# Designing a nanobody against ribonuclease VapC

The target was ribonuclease VapC from Haloarculaceae: MILDACFLIDLLEGDDAAVAKLDEISDDLLVVPTLVYTEVAVGIDPETAAGKRFEEIMDGIPLAPYDGEATRHAVDVQRDLQSRGERIGAVDAMIAGIALARGEPIVTRNAGEFARTPVRVSPY

The starting nanobody, numbered sequentially like the target, was: DVQLVESGGGLVQPGGSLRLSCAASGDTISSFNVGWYRQAPGKQRELVATILSGGSTYYADSVKGRFTISRDNAKNTVYLQMNSLRPEDTAVYYCNAHEYEGNIDTADYWGQGTLVTVSS

Predicted structure:
């Protein structure tokens, strides 16, 4: 299960749907893309309560790299979408690339961003 | 409720060909994105190919130019034509059908798998 940035942010904020989703998927292998970690962590002061909660959430969750295989998938996905006038955000295309490289679904509240990609989604 | 049944697996020599079928029953899968995944012993499951409901196709780098995914909505079936098979293609091949069900949930169905062995 690939966790996206909106899911991590919603968990940090105690969102009921995100917390319920985490309980639902607790027996799955969870990973966070490296670029998702960067996106979320940049907005958090590590010396605050929010920063400490983020560290607690991330404890024990492996980071998924944006490697060469993920990159090739991301290029193919975005190129296909562009040909239909349906381009998505660059970060979403990269997350899609990681998910395709791993054959895993993305946990997201933004299922519509991935609807026209080969990526499977697990919405909350 | 959708059931997926894979068929067409078997033993084949390197350089050979096989055609896998994923037949759906219980409901139509024309609105589903249908994918082939494979899992070799001791490895993680990986995406092989996907055909979207709109007809666009997508392939893993390892199979591009050798494998072709196609859909026959009249037969409610998706195919994987596998050419120029290699020993590293040896795996159990699974069919997956995935669809949005509005804004709340998605439908996600898996077959039982079909074994492909590429060996002399």
């Amino acid at each position: 299960m690939i966790l996206d940035a909106c899911f991590l942010i919603d968990l940090l904020e105690g969102d009921d749907a995100a917390v319920a989703k985490l309980d639902e998927i607790s027996d799955d292998l969870l990973v966070v893309p490296t670029l998702v970690y960067t996106e979320v962590a940049v907005g958090i002061d590590p010396e605050t309560a929010a920063g400490k909660r983020f560290e607690e959430i991330m404890d024990g969750i492996p980071l998924a790299p944006y490697d060469g295989e993920a990159t090739r998938h991301a290029v193919d996905v975005q190129r296909d979408l562009q040909s239909r006038g349906e381009r998505i955000g660059a970060v979403d295309a990269m997350i899609a690339g990681i998910a395709l490289a791993r054959g895993e679904p993305i946990v997201t509240r933004n299922a519509g961003e991935f609807a026209r990609t080969p990526v499977r989604v697990s919405p909350y | 409720d959708v059931q997926l049944v894979e068929s067409g697996g078997g033993l084949v020599q390197p350089g050979g060909s096989l055609r896998l079928s994923c037949a759906a029953s219980g409901d139509t899968i024309s609105s589903f994105n249908v994918g082939w995944y494979r899992q070799a012993p001791g490895k993680q499951r990986e995406l092989v190919a996907t055909i979207l409901s709109g007809g666009s196709t997508y392939y893993a780098d390892s199979v591009k130019g050798r494998f072709t995914i196609s859909r026959d909505n009249a037969k409610n079936t998706v195919y994987l034509q596998m050419n120029s098979l290699r020993p590293e293609d040896t795996a159990v091949y699974y069919c997956n059908a995935h669809e949005y069900e509005g804004n709340i949930d998605t439908a996600d169905y898996w077959g039982q798998g079909t074994l492909v062995t590429v060996s002399s």

All structures here were computed, and every verdict on binding came from a prediction about the interface, with nothing measured.

## Step 1. Position 105

The mutation Asp105Leu, in the binder's CDR3, was predicted to impair binding. Asp105 had only grazed the target's Pro123. Leucine would ordinarily suit a proline ring, but this variant could not be docked reliably, so its contacts offered no explanation. The starting design remained the incumbent, the best design so far.

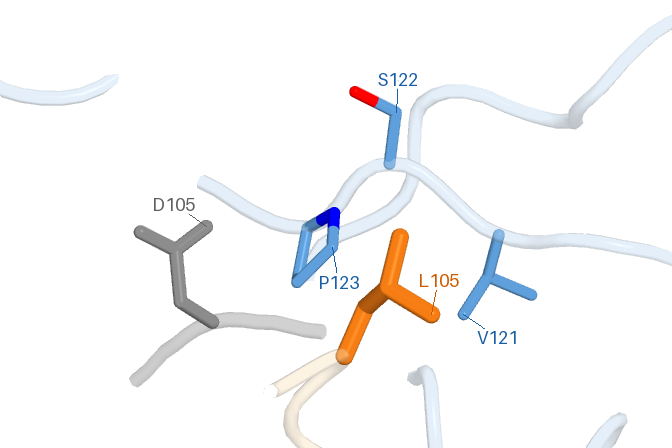
Asp105Leu near the target's Val121, Ser122 and Pro123, with the variant overlaid on the earlier pose (old side chain gray, new one orange, target residues blue). In every panel, a dashed line is a polar contact in that particular model; a bond that most other predictions lack is treated as absent in the text.

## Step 2. Positions 33, 50, 58 and 100

Together, Asn33Phe, Thr50Asn, Tyr58Gln and Tyr100Glu were expected to hurt badly. In the incumbent, CDR2's Thr50 and Tyr58 both rested on the target's Pro118, while CDR3's Tyr100 lay against the target's Phe114, Ala115 and Val121. Polar replacements plausibly served these nonpolar surfaces poorly, although no trustworthy pose emerged and no single mutation could be blamed.

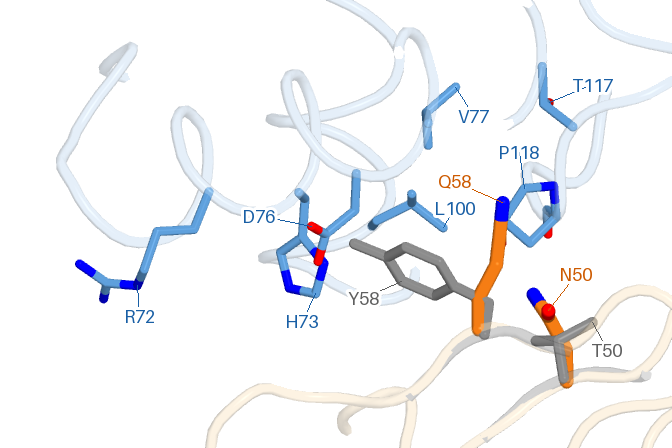
Tyr58Gln and Thr50Asn overlaid on the earlier pose, near the target's His73, Asp76, Leu100 and Pro118.

## Step 3. Positions 56, 58, 96 and 100

A variant with Ser56Gly, Tyr58Pro, Asn96Asp and Tyr100Trp was expected to be a far weaker binder. Glycine removed the hydroxyl of the binder's Ser56, which had hydrogen-bonded to the target's Arg84. Proline could have distorted the CDR2 backbone, and tryptophan may have been too large for the site beside the target's Val121. With the placement uncertain, these remained guesses.

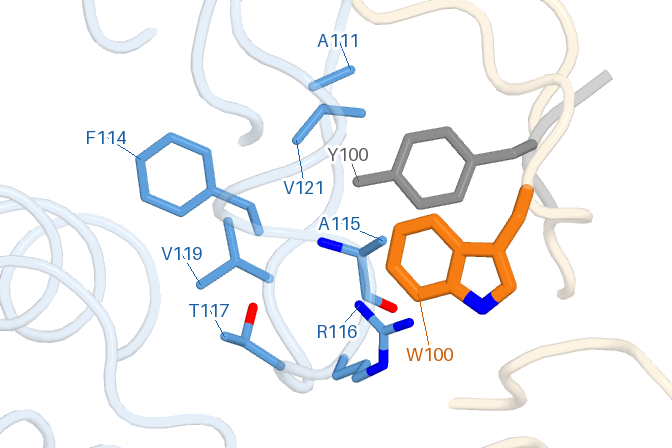
Tyr100Trp overlaid on the earlier pose, near the target's Phe114, Ala115 and Val121.

## Step 4. Position 58

On its own, Tyr58Val was predicted to impair binding. The binder's tyrosine had hydrogen-bonded to the target's His73 and spread across His73, Asp76, Leu100 and Pro118, linking helical surface to a loop. Valine is hydrophobic but short and has no hydroxyl. The variant found no dependable pose, and the likely lesson was that this site needed reach as well as nonpolar character.

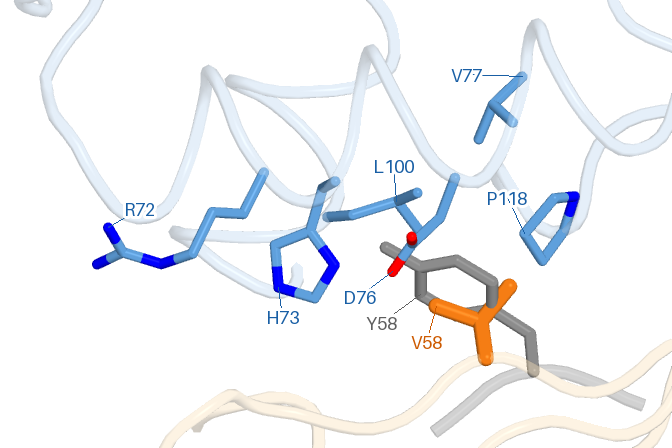
Tyr58Val with the target's His73, Asp76, Leu100 and Pro118.

## Step 5. Position 98

His98Gln, in CDR3, was predicted to leave binding essentially unchanged. Like histidine, glutamine lay against the target's Arg120 and hydrogen-bonded to the backbone of Val121, and it also packed on that valine. Elsewhere, the binder's Leu52 gained contact with the target's Arg116, while the binder's Tyr58 lost its packing on the target's His73 and Leu100. The changes may have offset one another, and the incumbent stayed.

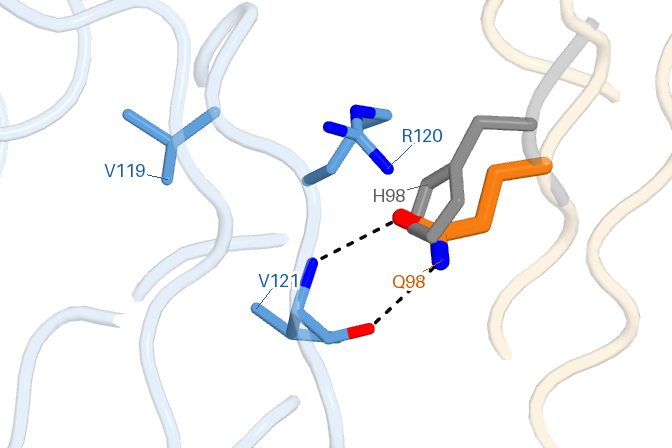
His98Gln beside the target's Val119, Arg120 and Val121.

## Step 6. Positions 33, 52 and 58

Introducing Asn33Phe, Leu52Phe and Tyr58Phe was expected to hurt. Phenylalanine kept the ring at binder position 58 but lacked the hydroxyl for a hydrogen bond to the target's His73. The other new rings added bulk near the target's Ala115 to Pro118 stretch, which Asn33 had skimmed and Leu52 had leaned on. Either effect could have mattered, but the modelled complex was too uncertain to tell.

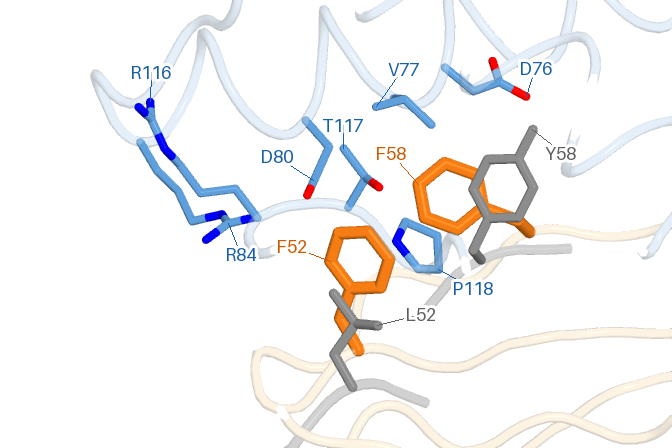
Tyr58Phe and Leu52Phe near the target's Asp76, Asp80, Arg116 and Pro118.

## Step 7. Positions 52, 104 and 105

The combination of Leu52Phe, Ile104Gln and Asp105Thr was expected to be a weaker binder. Both CDR3 residues had made only glancing contact with the target's Pro123, whereas Leu52 had sat on the target's Pro118. That made the bulkier phenylalanine a suspect, though it was not tested alone and the variant had no credible pose.

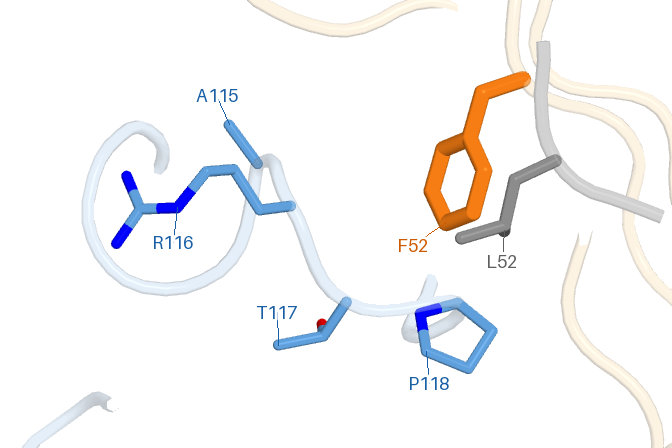
Leu52Phe beside the target's Ala115, Arg116, Thr117 and Pro118.

## Step 8. Positions 33, 52 and 58

With Asn33Arg, Leu52Tyr and Tyr58Ser, binding was predicted to be severely impaired. Serine retained a hydroxyl at binder position 58 but could hardly span the target surface from His73 to Pro118 as tyrosine had. Position 52 again received a ring, and position 33 a large charged group. The docking was inconclusive, leaving their separate effects unknown.

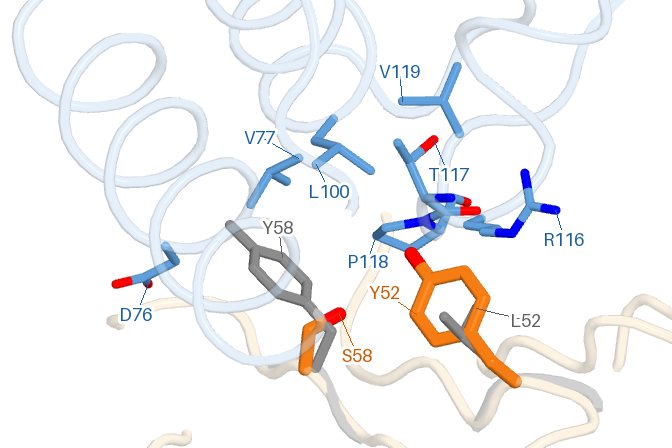
Tyr58Ser and Leu52Tyr overlaid on the earlier pose, near the target's Asp76, Leu100 and Pro118.

## Step 9. Position 96

The single mutation Asn96Arg was expected to hurt greatly. Asn96, at the base of CDR3, had just brushed the target's Arg120, which was already engaged by the binder's Tyr37, His98, Asp108 and Trp110. No reliable complex resulted. A long, positive side chain probably crowded this cluster, repelled the target's arginine, or both.

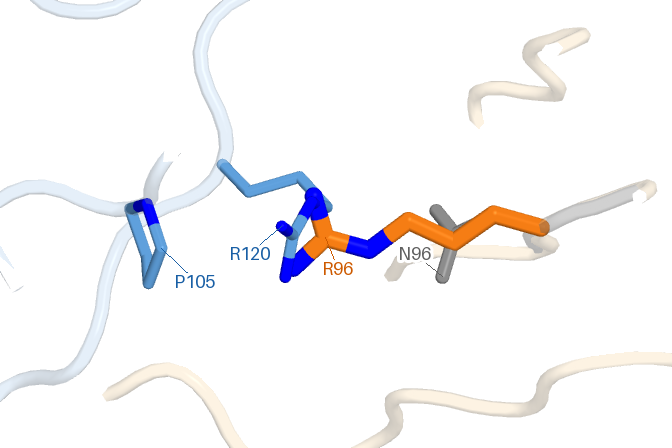
Asn96Arg overlaid on the earlier pose, near the target's Pro105 and Arg120.

## Step 10. Positions 52, 58 and 104

Leu52Phe, Tyr58Arg and Ile104Phe gave what was expected to be a much weaker binder. Arginine at position 58 might in principle have paired with the target's Asp76, but it sacrificed the ring that had covered the target's Leu100 and Pro118. The pose was too doubtful to show any such pairing, or what the new phenylalanines did.

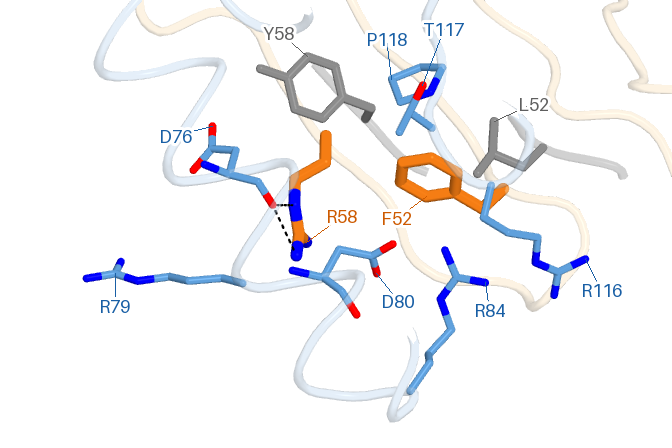
Tyr58Arg and Leu52Phe near the target's Asp76, Asp80, Arg84 and Pro118.

## Step 11. Positions 50, 58, 100 and 104

Combining Thr50Gly, Tyr58Leu, Tyr100Asn and Ile104Tyr was predicted to impair binding sharply. The first two mutations trimmed binder side chains that had covered the target's Pro118, and the third removed the ring from the target's Phe114, Ala115 and Val121. Lost packing seemed a reasonable cause, although the variant could not be placed with any certainty.

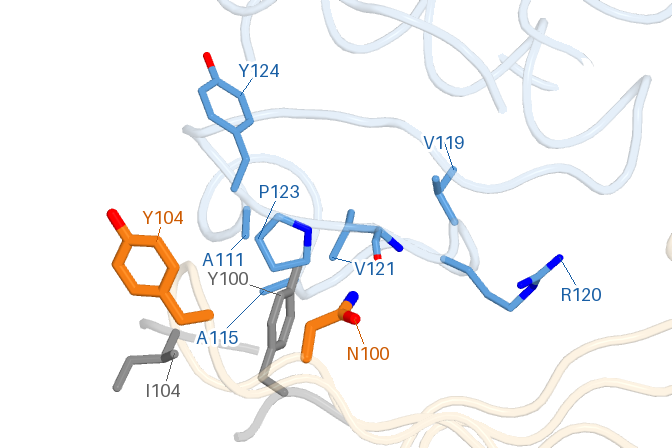
Tyr100Asn and Ile104Tyr overlaid on the earlier pose, near the target's Ala115, Val121, Pro123 and Tyr124.

## Step 12. Positions 33, 54 and 103

Asn33Lys, Gly54Ser and Asn103Asp were together predicted to improve binding greatly, and all three entered the new incumbent. Where CDR1's Asn33 had scarcely reached the target, lysine hydrogen-bonded to the backbone of Phe114, Ala115, Thr117 and Val119 and packed on Pro118. A helix ends here and runs into a loop, and such places often expose carbonyl oxygens that suit lysine's slender chain and charged tip.

The binder's Ser54 and Asp103 made only faint contact with the target's Arg84 and Pro123, respectively. Its Tyr100 exchanged the target's Ala115 for Pro123, and its Ile104 reached the target's Tyr124. The contacts pointed to lysine as the main contributor, but no variant isolated it.

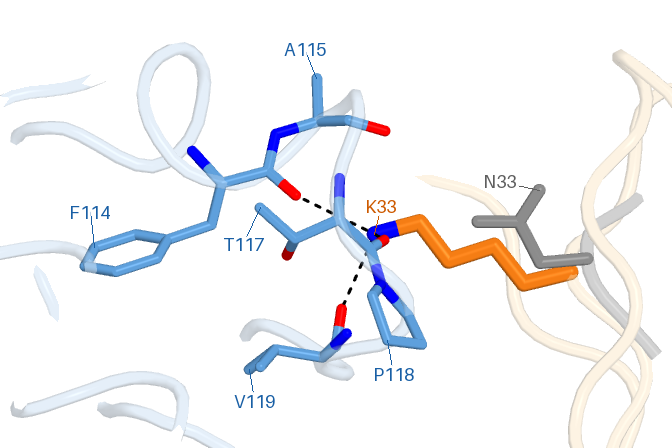
Asn33Lys with the target's Phe114, Ala115, Thr117, Pro118 and Val119.

## Step 13. Positions 33, 56 and 98

The set Lys33Asn, Ser56Asn and His98Arg was expected to hurt severely. It removed the lysine that had reached the target's backbone, replaced a serine that by now hydrogen-bonded to the target's Asp80 and Arg84, and put a positive charge beside the target's Arg120. Each was a plausible liability, and the variant had no well-defined pose to distinguish them.

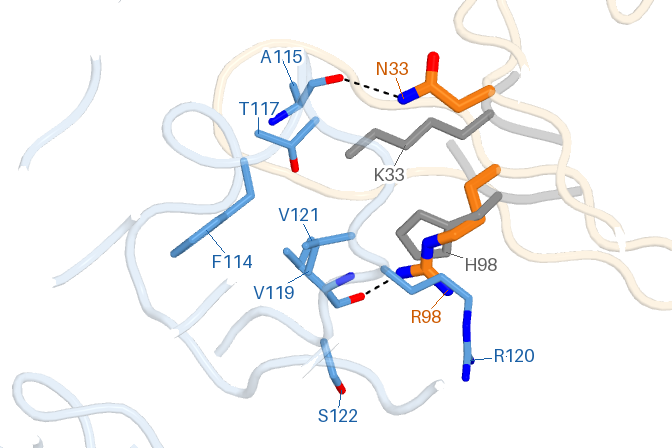
Lys33Asn and His98Arg near the target's Phe114, Ala115, Thr117, Arg120 and Val121.

## Step 14. Position 104

Ile104Glu, in CDR3, was expected to help, and it was carried forward. Glutamate packed on the target's Tyr124 as isoleucine had, and the binder's Lys33 added packing on the target's Thr117. No salt bridge appeared, so the contacts did little to explain the gain. A charged side chain may simply have suited this edge of the interface.

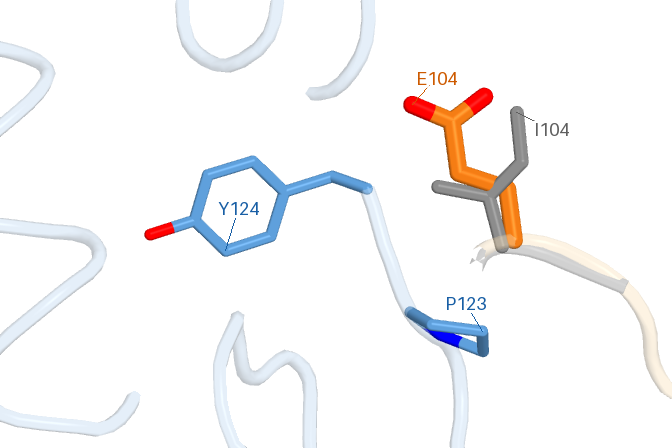
Ile104Glu beside the target's Pro123 and Tyr124.

## Step 15. Position 98

Made in the updated incumbent, His98Gln was predicted to impair binding strongly. Glutamine preserved the packing on the target's Arg120 and Val121 and the hydrogen bond to the Val121 backbone. The binder's Tyr37 lost its hydrogen bond to Arg120, and its Lys33 lost packing on the target's Thr117. In exchange, the binder's Asp108 gained a salt bridge to Arg120, and its Tyr100 met the target's Ala115.

These shifts did not account for so large a drop. The mutation had been neutral in step 5, so its effect evidently depended on the surrounding sequence.

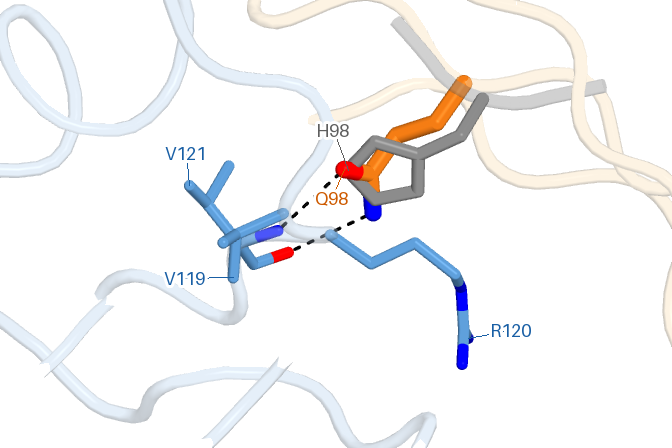
His98Gln with the target's Val119, Arg120 and Val121.

## Step 16. Positions 53, 98, 100 and 105

A design bearing Ser53Ala, His98Gln, Tyr100Phe and Asp105Leu was expected to be a stronger binder and became the incumbent. In the binder, position 53 still made no lasting contact, and Gln98 kept histidine's interactions. Phe100 stayed on the target's Ala111 and Val121, gaining Ala115 and leaving Gly112 and Pro123. Leu105 now packed on that proline, a natural nonpolar pairing.

The binder's framework Leu47 formed a backbone-to-backbone hydrogen bond with the target's Gly103, and its Thr50 bonded to the backbone of the target's Pro118. The binder's Tyr37 lost its Gly103 packing and Arg120 hydrogen bond. Notably, His98Gln and Asp105Leu had each been expected to hurt when made alone, in steps 15 and 1. Phenylalanine may have left room for leucine at Pro123, but the credit belonged to the combination.

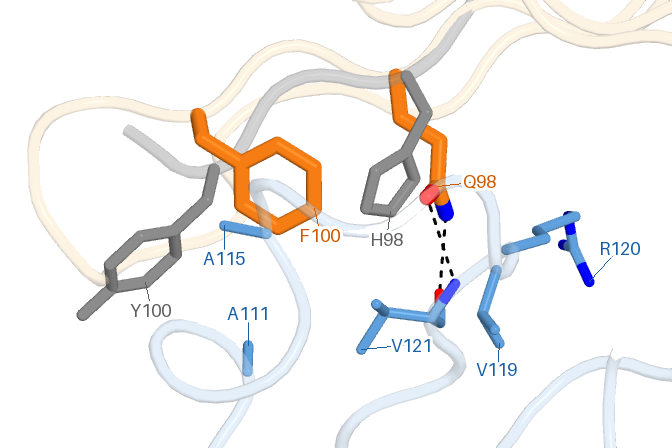
Tyr100Phe and His98Gln near the target's Ala111, Ala115, Arg120 and Val121, with the old binder overlaid on the new pose.

## Step 17. Positions 52, 56, 58 and 96

Leu52Thr, Ser56Asp, Tyr58Leu and Asn96Asp were jointly predicted to impair binding by a wide margin. The binder's Leu52 had rested on the target's Thr117, and its Tyr58 had covered the target's His73, Leu100 and Pro118 while hydrogen-bonding to the Leu100 backbone. Both were shortened. Aspartate at position 56 could have attracted the target's Arg84 but repelled its Asp80. No convincing pose was available to check this.

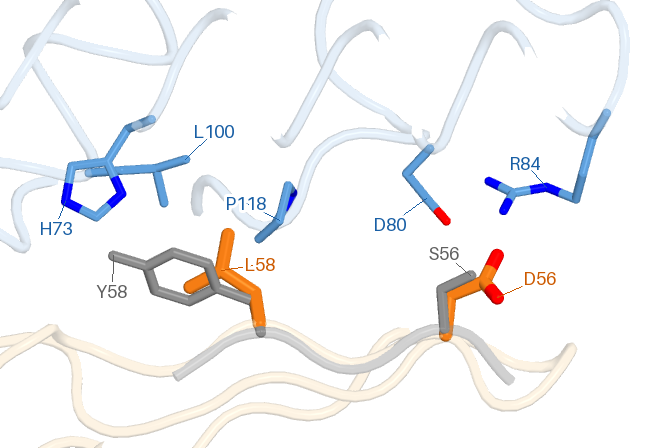
Tyr58Leu and Ser56Asp overlaid on the earlier pose, near the target's His73, Asp80, Arg84, Leu100 and Pro118.

## Step 18. Positions 56, 96, 100 and 105

The variant with Ser56Thr, Asn96Leu, Phe100Pro and Leu105His was expected to be a far weaker binder. Threonine kept a hydroxyl for the target's Asp80 and Arg84 but added a branch. Proline removed the ring from the target's Ala111, Ala115 and Val121 and may have reshaped CDR3, while histidine displaced leucine from the target's Pro123. The uncertain docking left the cause open, and the incumbent stood.

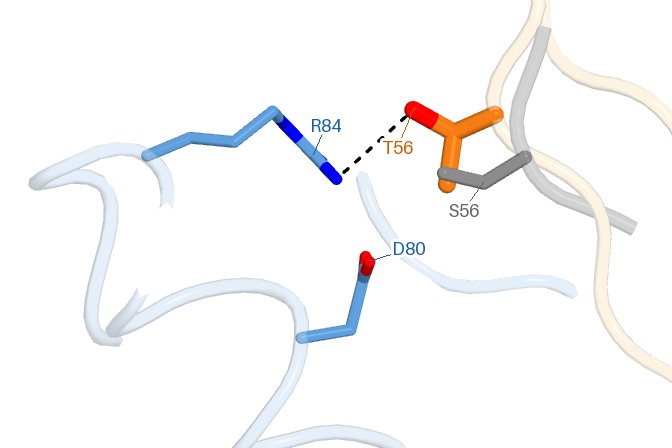
Ser56Thr beside the target's Asp80 and Arg84.

## What the target wants from a binder

The best design came from step 16. It carried Asn33Lys, Ser53Ala, Gly54Ser, His98Gln, Tyr100Phe, Asn103Asp, Ile104Glu and Asp105Leu, had a confidently modelled interface, and was predicted to bind far better than the start.

Its sequence was: DVQLVESGGGLVQPGGSLRLSCAASGDTISSFKVGWYRQAPGKQRELVATILASGSTYYADSVKGRFTISRDNAKNTVYLQMNSLRPEDTAVYYCNAQEFEGDELTADYWGQGTLVTVSS

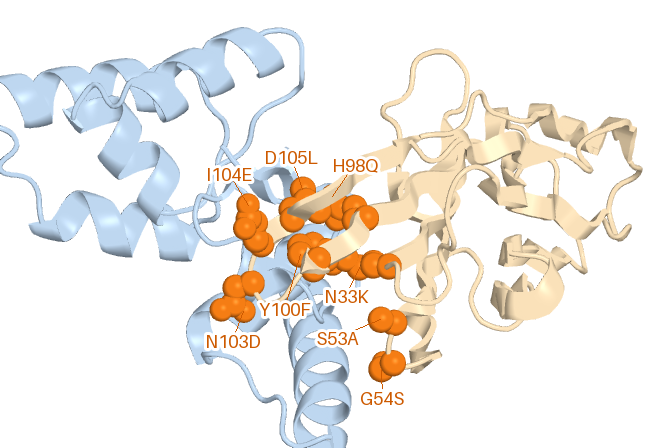
The final complex, with the target pale blue, the binder pale orange and the side chains that differ from the start as orange spheres.

The predictions favored a binder that gripped the target's stretch from Ala111 to Pro123, through backbone hydrogen bonds as well as packing. In CDR1, that meant lysine at position 33, reaching the backbone from Phe114 to Val119. In CDR2, it meant Thr50 and Leu52 on the target's Pro118 and Thr117, a small hydroxyl at position 56 for the target's Asp80 and Arg84, and Tyr58 across the target's His73, Leu100 and Pro118.

In CDR3, the predictions favored tyrosine or phenylalanine at position 100 over the target's Val121, and glutamate over isoleucine at 104. Position 98 bonded to the Val121 backbone with histidine or glutamine, but Gln98 and Leu105 were favored only alongside Ala53 and Phe100. The target's Arg120 was held by the binder's Tyr37, Gln98 and Trp110, with Asp108 supplying the opposite charge.

The clearest things to avoid were shrinking Tyr58 to valine and placing arginine at binder position 96, near the target's Arg120. Every other replacement of Tyr58, any change to Ser56, rings at position 52, and polar, proline or tryptophan residues at position 100 were also disfavored, though only in combination with other mutations.